Interviewer: The binder covers a patch of loops and helix on a bacterial CbrC family protein, where tyrosines and leucines sit among acidic side chains.

The target is: MNPPLPLFRYHPEPLASGSIEASATTCQCCGKARGYVYTGSPYSRHELPPGSLCPWCIADGSGAARYEASFSDDYPLLDAGVAADIVTEVCERTPGYTA

The starting binder, an 88-residue miniprotein, is: QDLSNLSDEEIEEQFIKFLDLFLNIELPDEDDPIVKQAKKHSEWAYHFYKKYKEQGGDPNSLAAKLFRLHLKRFIRYVKKLLRRKEEQ

This is the structural model for those sequences.
Amino acid sequence: MNPPLPLFRYHPEPLASGSIEASATTCQCCGKARGYVYTGSPYSRHELPPGSLCPWCIADGSGAARYEASFSDDYPLLDAGVAADIVTEVCERTPGYTA
Amino acid sequence: QDLSNLSDEEIEEQFIKFLDLFLNIELPDEDDPIVKQAKKHSEWAYHFYKKYKEQGGDPNSLAAKLFRLHLKRFIRYVKKLLRRKEEQ
């Protein structure tokens, strides 16, 4: 039985949006296959393909810490004048909407 | 950021164009978060551009896709910096 998905305050329906999907793929960050992966391309200098990280490693910040990664498009938040530290927290811990 | 309609050569020209624009902006505050983001994504775009070329220039490779991902962000940040200078 797969563990419950993390809750994402700024993206509450990530399955419905397609930002995460069911997958048997092992997460590159934690080394576990918990049944879901992030479908987007992480913003990182590391070569992280779509589906390489799980939503649990996004939610707890370990993906961001390990790979210098963010997962959400920060431009709309910065353009709206959101404080940079808030933008960083959101983008490092929230799976983004996939284009 | 409208890269989906461009050829590979046009995409590379966009990178060179916006690098030139960025380098010619007077940037007195290197602690500005927009300046930091522009610099970071230009460096990451170049990193993946080098990999893409080293791997034979396949536009469908992961390196090519990541190059375009970071280039798109870089372009948007440079455009934002240019708009802010016009407002000053």
């Amino acid at each position: 039985m797969n563990p419950p998905l993390p809750l994402f305050r700024y993206h509450p329906e990530p399955l419905a949006s397609g930002s995460i999907e069911a997958s048997a793929t092992t997460c590159q960050c934690c080394g576990k296959a918990r049944g879901y992966v992030y479908t987007g391309s992480p913003y990182s200098r590391h070569e992280l393909p779509p589906g390489s990280l799980c939503p649990w490693c996004i939610a707890d910040g370990s993906g961001a810490a390990r790979y210098e990664a963010s997962f959400s498009d920060d431009y709309p938040l910065l353009d709206a004048g959101v404080a940079a530290d808030i933008v960083t927290e959101v983008c490092e811990r929230t799976p983004g909407y996939t284009a | 950021q409208d890269l989906s309609n461009l050829s590979d050569e046009e995409i590379e020209e966009q990178f060179i164009k916006f690098l030139d624009l960025f380098l010619n902006i007077e940037l007195p505050d290197e602690d500005d978060p927009i300046v930091k983001q522009a610099k970071k994504h230009s460096e990451w775009a170049y990193h993946f551009y080098k990999k893409y070329k080293e791997q034979g220039g396949d536009p469908n490779s992961l390196a090519a896709k990541l190059f375009r991902l970071h280039l798109k962000r870089f372009i948007r940040y440079v455009k934002k910096l240019l708009r802010r200078k016009e407002e000053q």

How do they meet?

Designer: Binder helices 2 and 3 lie across the target's loop from Tyr43 to Pro49 and its acidic stretch from Asp73 to Asp79. All structures and binding outcomes here are computed predictions, and none has been measured. Each variant is compared with the template, the best design so far.

Interviewer: What happens with W44Y and Y77H together?

Designer: Predicted binding is greatly reduced. In the template, Trp44 on helix 2 rests against target Ser44 and Arg45, while Tyr77 on helix 3 hydrogen-bonds to target Asp74. The smaller rings may not reach as well, but the variant cannot be placed reliably, and neither change is isolated.

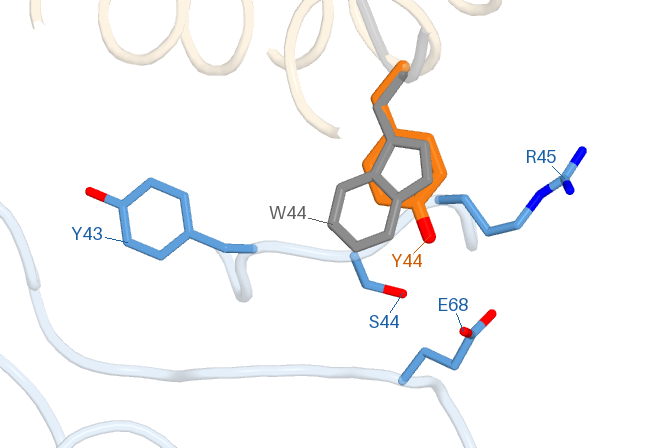
W44Y overlaid on the template's pose, with the old side chain gray, the new one orange, and target Tyr43, Ser44, Arg45 and Glu68 blue. Each close-up shows one of several predicted models, with close polar atoms joined by dashes; a bond that most other predictions lack is treated as absent in the text.

Interviewer: And L69Y, on helix 3?

Designer: The modelled interface deteriorates sharply, leaving no dependable binding pose. The binder's Leu69 sits against target Tyr43, where a tyrosine may be too bulky.

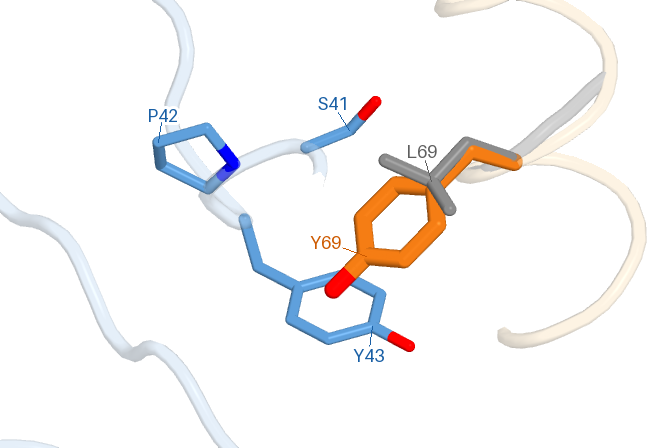
L69Y overlaid on the template's pose, near target Ser41, Pro42 and Tyr43.

Interviewer: What about Q37A with L62F?

Designer: Predicted binding is much reduced, and the pose becomes uncertain. Alanine cannot keep binder Gln37's hydrogen bond to target Asp74, and phenylalanine adds bulk where binder Leu62 meets target Glu47 and Pro49. Either could be responsible.

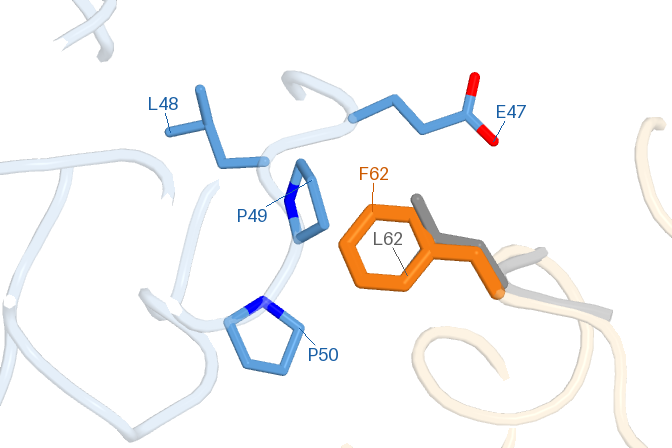
L62F overlaid on the template's pose, near target Glu47, Leu48, Pro49 and Pro50.

Interviewer: How does K80H fare?

Designer: Predicted binding is improved. On helix 3, Lys80 lies against target Tyr75 and forms a salt bridge with target Asp79. Histidine gives up the bridge but both touches and hydrogen-bonds to that tyrosine, so a compact polar ring seems to suit the spot. This becomes the template.

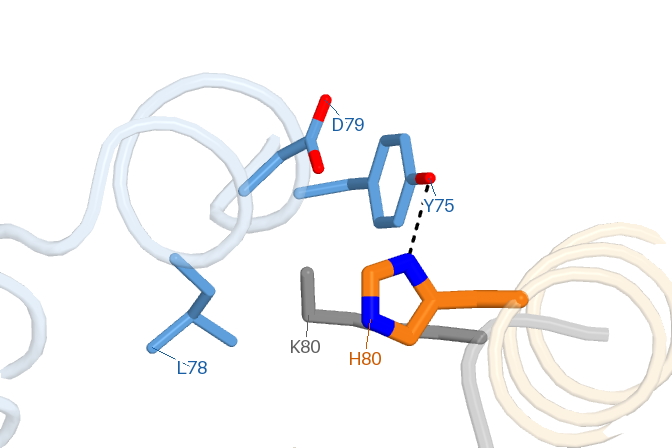
K80H beside target Tyr75, Leu78 and Asp79.

Interviewer: And R73Q?

Designer: The modelled interface deteriorates severely. Arg73, on helix 3, touches target Tyr43 and pairs with target Asp73 and Asp74. Neutral glutamine cannot form those salt bridges, which may be why this variant finds no reliable pose.

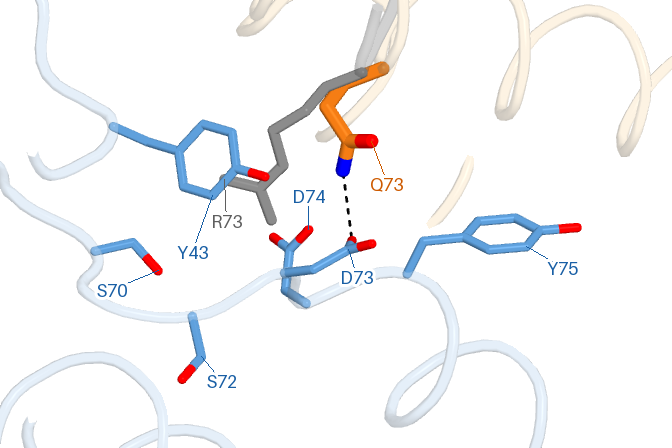
R73Q among target Tyr43, Ser72, Asp73 and Asp74.

Interviewer: What do I34F and H41Y do on helix 2?

Designer: Together they improve the modelled interface. Phe34 keeps isoleucine's contacts with target Tyr75 and Leu78 and also reaches target Asp79. Where His41 touches target Tyr43, Tyr41 lies against target Asp74 and hydrogen-bonds to it. The larger rings plausibly fill the interface better, though the credit cannot be divided. Both enter the template.

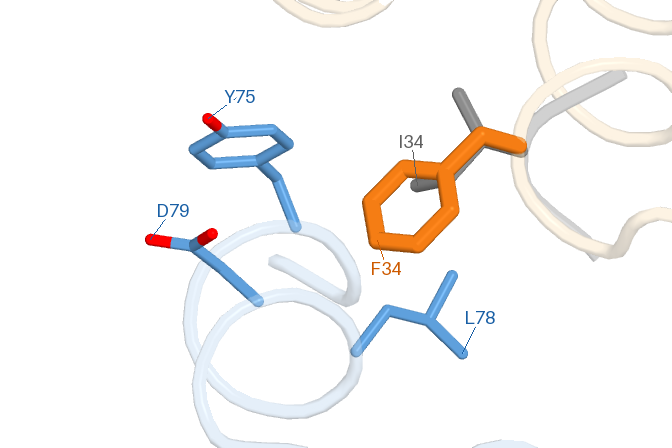
I34F beside target Tyr75, Leu78 and Asp79.

Interviewer: What about P33T with H70K?

Designer: Predicted binding is heavily reduced, with no trustworthy pose. The template's Pro33 touches target Leu78, and its His70 rests on target Tyr43 while hydrogen-bonding to the target's Ser44 backbone. Flexible lysine may replace that ring poorly, but threonine could also contribute.

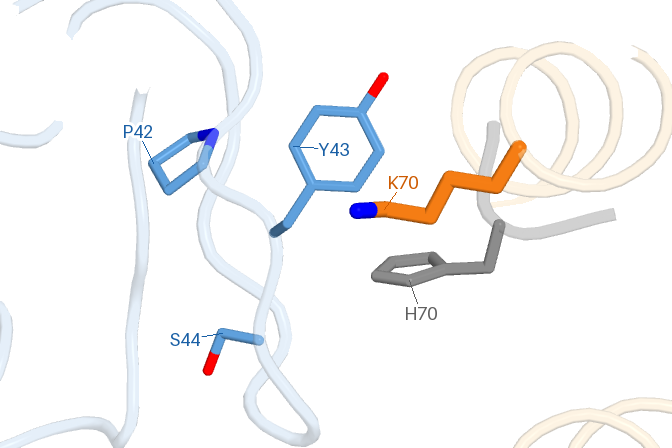
H70K overlaid on the template's pose, near target Pro42, Tyr43 and Ser44.

Interviewer: And F48S, on helix 2?

Designer: The modelled interface deteriorates markedly. The binder's Phe48 spans the target loop from Ser44 to Glu47, whereas serine makes no lasting contact. Binder Trp44 and His47 also lose contacts with that loop, suggesting that the broad ring helps seat its neighbors.

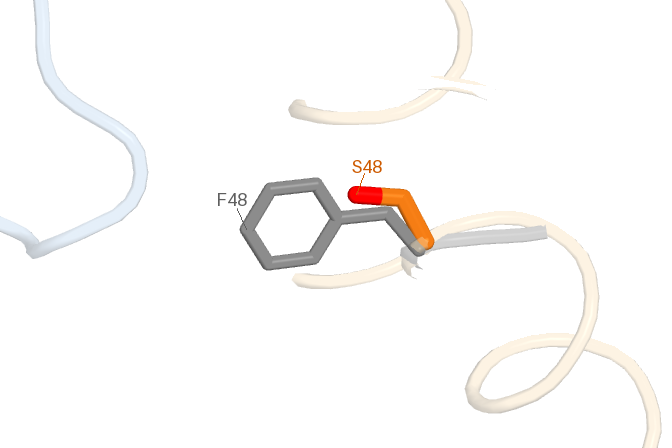
F48S, with the template overlaid on the variant's pose.

Interviewer: What does R73Q do in the present template?

Designer: This time predicted binding is improved. Glutamine gives up arginine's salt bridges and its hydrogen bond to the target's Ser72 backbone, but stays against target Tyr43 and hydrogen-bonds to target Asp73. The template now has Phe34 and Tyr41, and the latter's bond to target Asp74 may make arginine dispensable. Gln73 is carried forward.

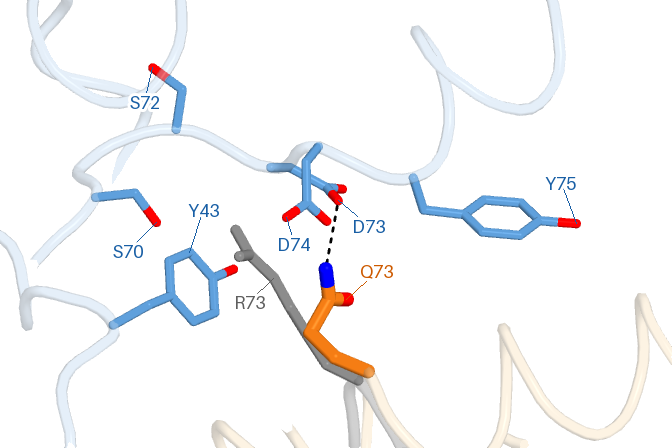
R73Q among target Tyr43, Ser72, Asp73 and Asp74.

Interviewer: How about Q1S with K79M?

Designer: Predicted binding is reduced. Neither the binder's first residue nor its position 79 on helix 3 holds a contact with the target, before or after. Small shifts elsewhere offer no clear explanation.

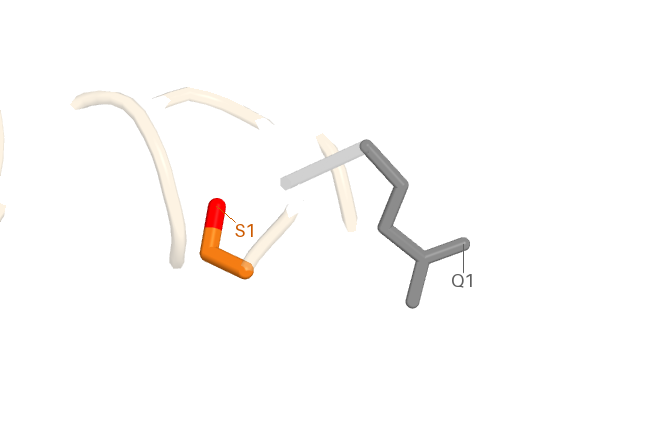
Q1S, with the template overlaid on the variant's pose.

Interviewer: And Q73N with Y77F?

Designer: The modelled interface deteriorates greatly. Asparagine, shorter than glutamine, only grazes target Tyr43 and Asp73. Phe77 still touches target Asp74, Tyr75 and Leu78, but lacks tyrosine's hydrogen bonds to Asp74 and the Tyr75 backbone. Either loss could matter.

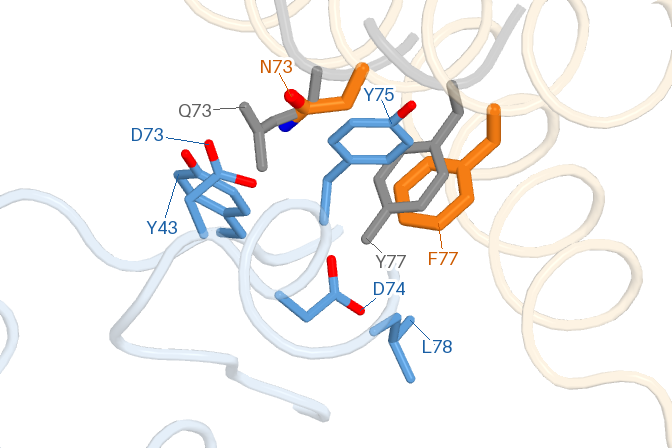
Y77F and Q73N beside target Tyr43, Asp73, Asp74, Tyr75 and Leu78.

Interviewer: What does L69W give?

Designer: Greatly reduced predicted binding, and no convincing pose. The binder's Leu69 fits against target Ser41 and Tyr43. Tryptophan, like tyrosine earlier, probably needs more room than that site offers.

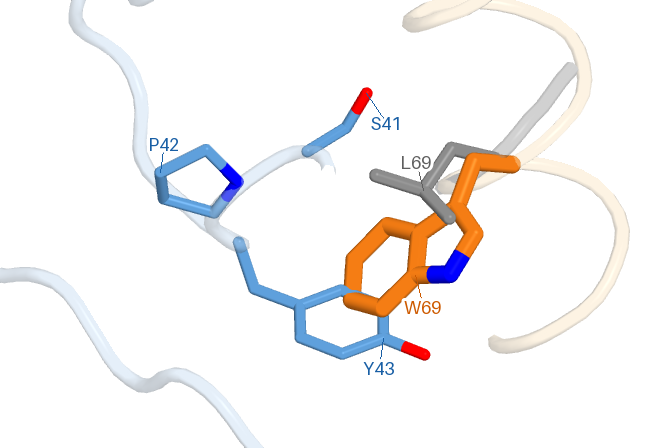
L69W overlaid on the template's pose, near target Ser41, Pro42 and Tyr43.

Interviewer: And P33A, on helix 2?

Designer: The modelled interface deteriorates. The binder's Pro33 now touches target Ala84, and alanine loses that contact. Proline may supply both a small nonpolar surface and useful backbone rigidity.

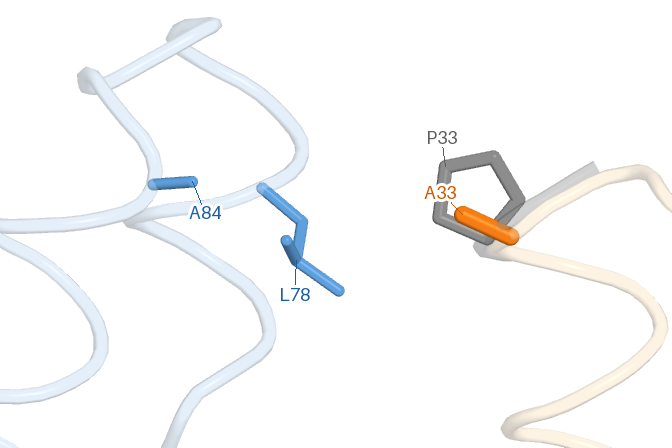
P33A near target Leu78 and Ala84.

Interviewer: What about F34I with R83K?

Designer: Predicted binding is strongly reduced. The template's Phe34 covers target Leu78 and Asp79, and its Arg83 hydrogen-bonds to target Tyr75. Neither replacement keeps a stable contact, perhaps for lack of reach, and their effects cannot be separated.

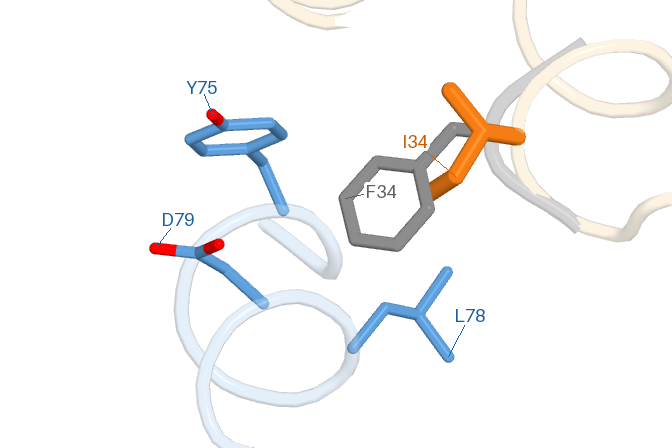
F34I beside target Tyr75, Leu78 and Asp79.

Interviewer: How do L66K and Y77L fare on helix 3?

Designer: Predicted binding is essentially unchanged, so the template stays. Lys66 trades leucine's contact with target Glu47 for a hydrogen bond to the target's Pro42 backbone. Leu77 still touches target Tyr75 but loses tyrosine's hydrogen bonds. A gain may offset a loss, or both positions may be tolerant.

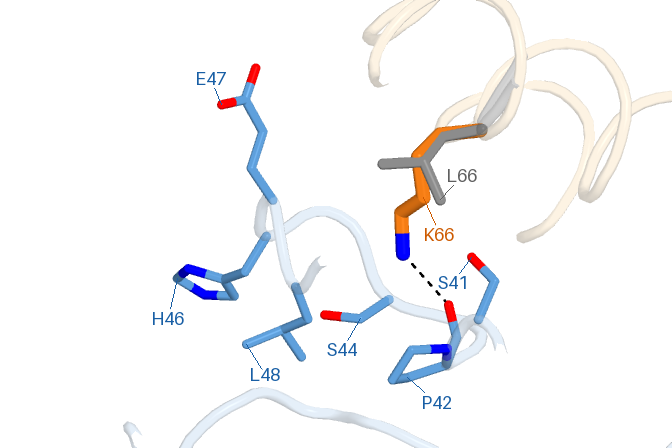
L66K near target Pro42, Ser44, His46 and Glu47.

Interviewer: And L69A?

Designer: The modelled interface deteriorates. Alanine loses leucine's contact with target Ser41 and hardly reaches target Tyr43. Taken with the larger replacements, this suggests a space that suits a medium-sized side chain.

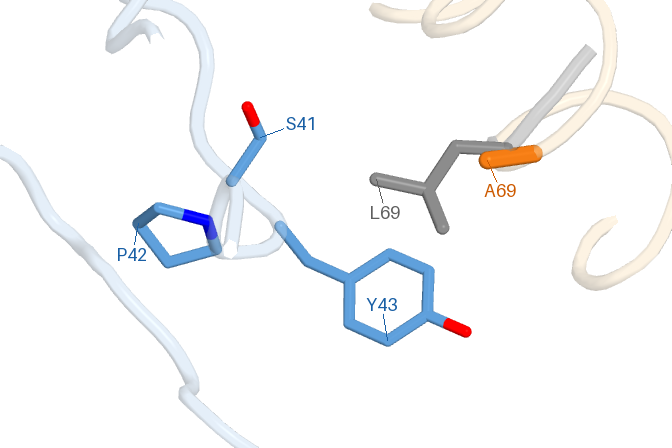
L69A near target Ser41, Pro42 and Tyr43.

Interviewer: What happens with K40R, on helix 2?

Designer: Predicted binding is sharply reduced. Lysine only brushes target Asp74, while arginine forms a salt bridge with target Glu68. However, binder Tyr41, Phe48 and Leu69 each lose a contact, so the new pairing may pull the binder from a better fit.

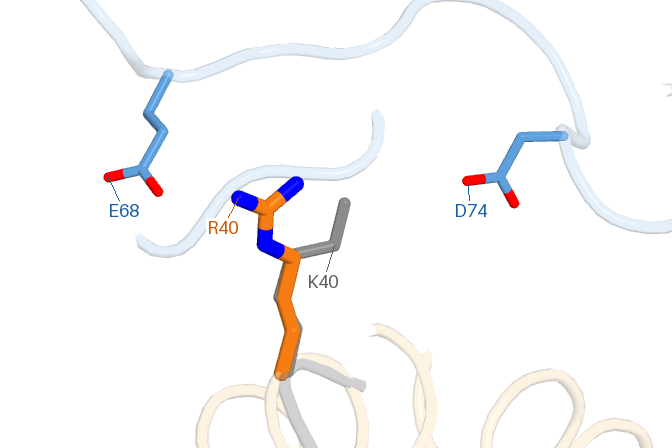
K40R near target Glu68 and Asp74.

Interviewer: And R76N, on helix 3?

Designer: Predicted binding is reduced. Asparagine keeps arginine's contact with target Tyr75 but loses the salt bridge to target Asp73. A long, positive side chain seems useful beside this acidic stretch.

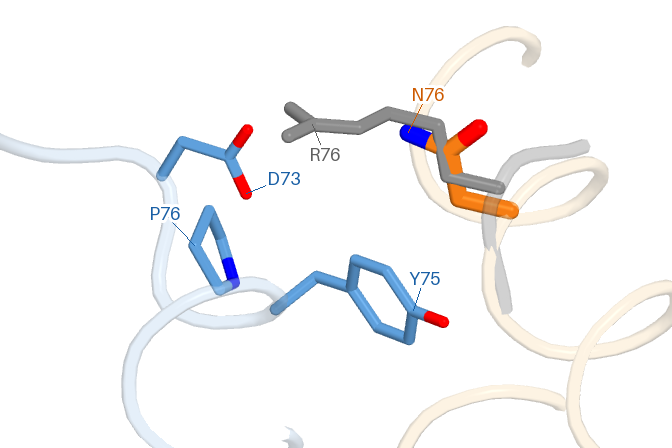
R76N beside target Asp73, Tyr75 and Pro76.

Interviewer: Which design comes out best overall?

Designer: The one carrying I34F, H41Y, R73Q and K80H. Its predicted binding is greatly improved over the start, and its interface is modelled with confidence.

Its sequence is: QDLSNLSDEEIEEQFIKFLDLFLNIELPDEDDPFVKQAKKYSEWAYHFYKKYKEQGGDPNSLAAKLFRLHLKQFIRYVKHLLRRKEEQ

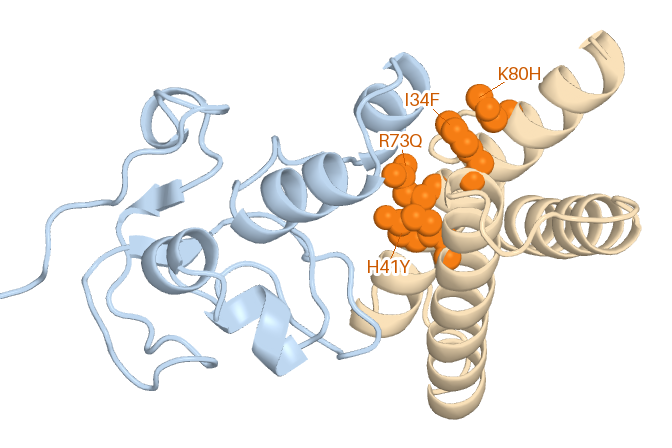
The final complex, with the target pale blue, the binder pale orange and the changed side chains as orange spheres.

Interviewer: So what does this target want from a binder?

Designer: Along the target's Ser41 to Glu47 loop, the predictions favor a broad ring at binder position 48 and a medium-sized nonpolar side chain, leucine, at 69. Binder Trp44 and His70 also lie there, though neither is changed alone.

Around the target's Asp73 to Asp79, they favor binder Phe34 and Tyr41 as a pair, a polar ring at 80 and a positive charge at 76, with Pro33 at the edge. Glutamine is preferred at binder position 73 only once that aromatic pair is present.

They argue against enlarging or shrinking binder Leu69, stripping the ring from Phe48, and placing arginine at 40. Even on this acidic surface, an extra salt bridge can come with poorer predicted binding when the surrounding packing suffers.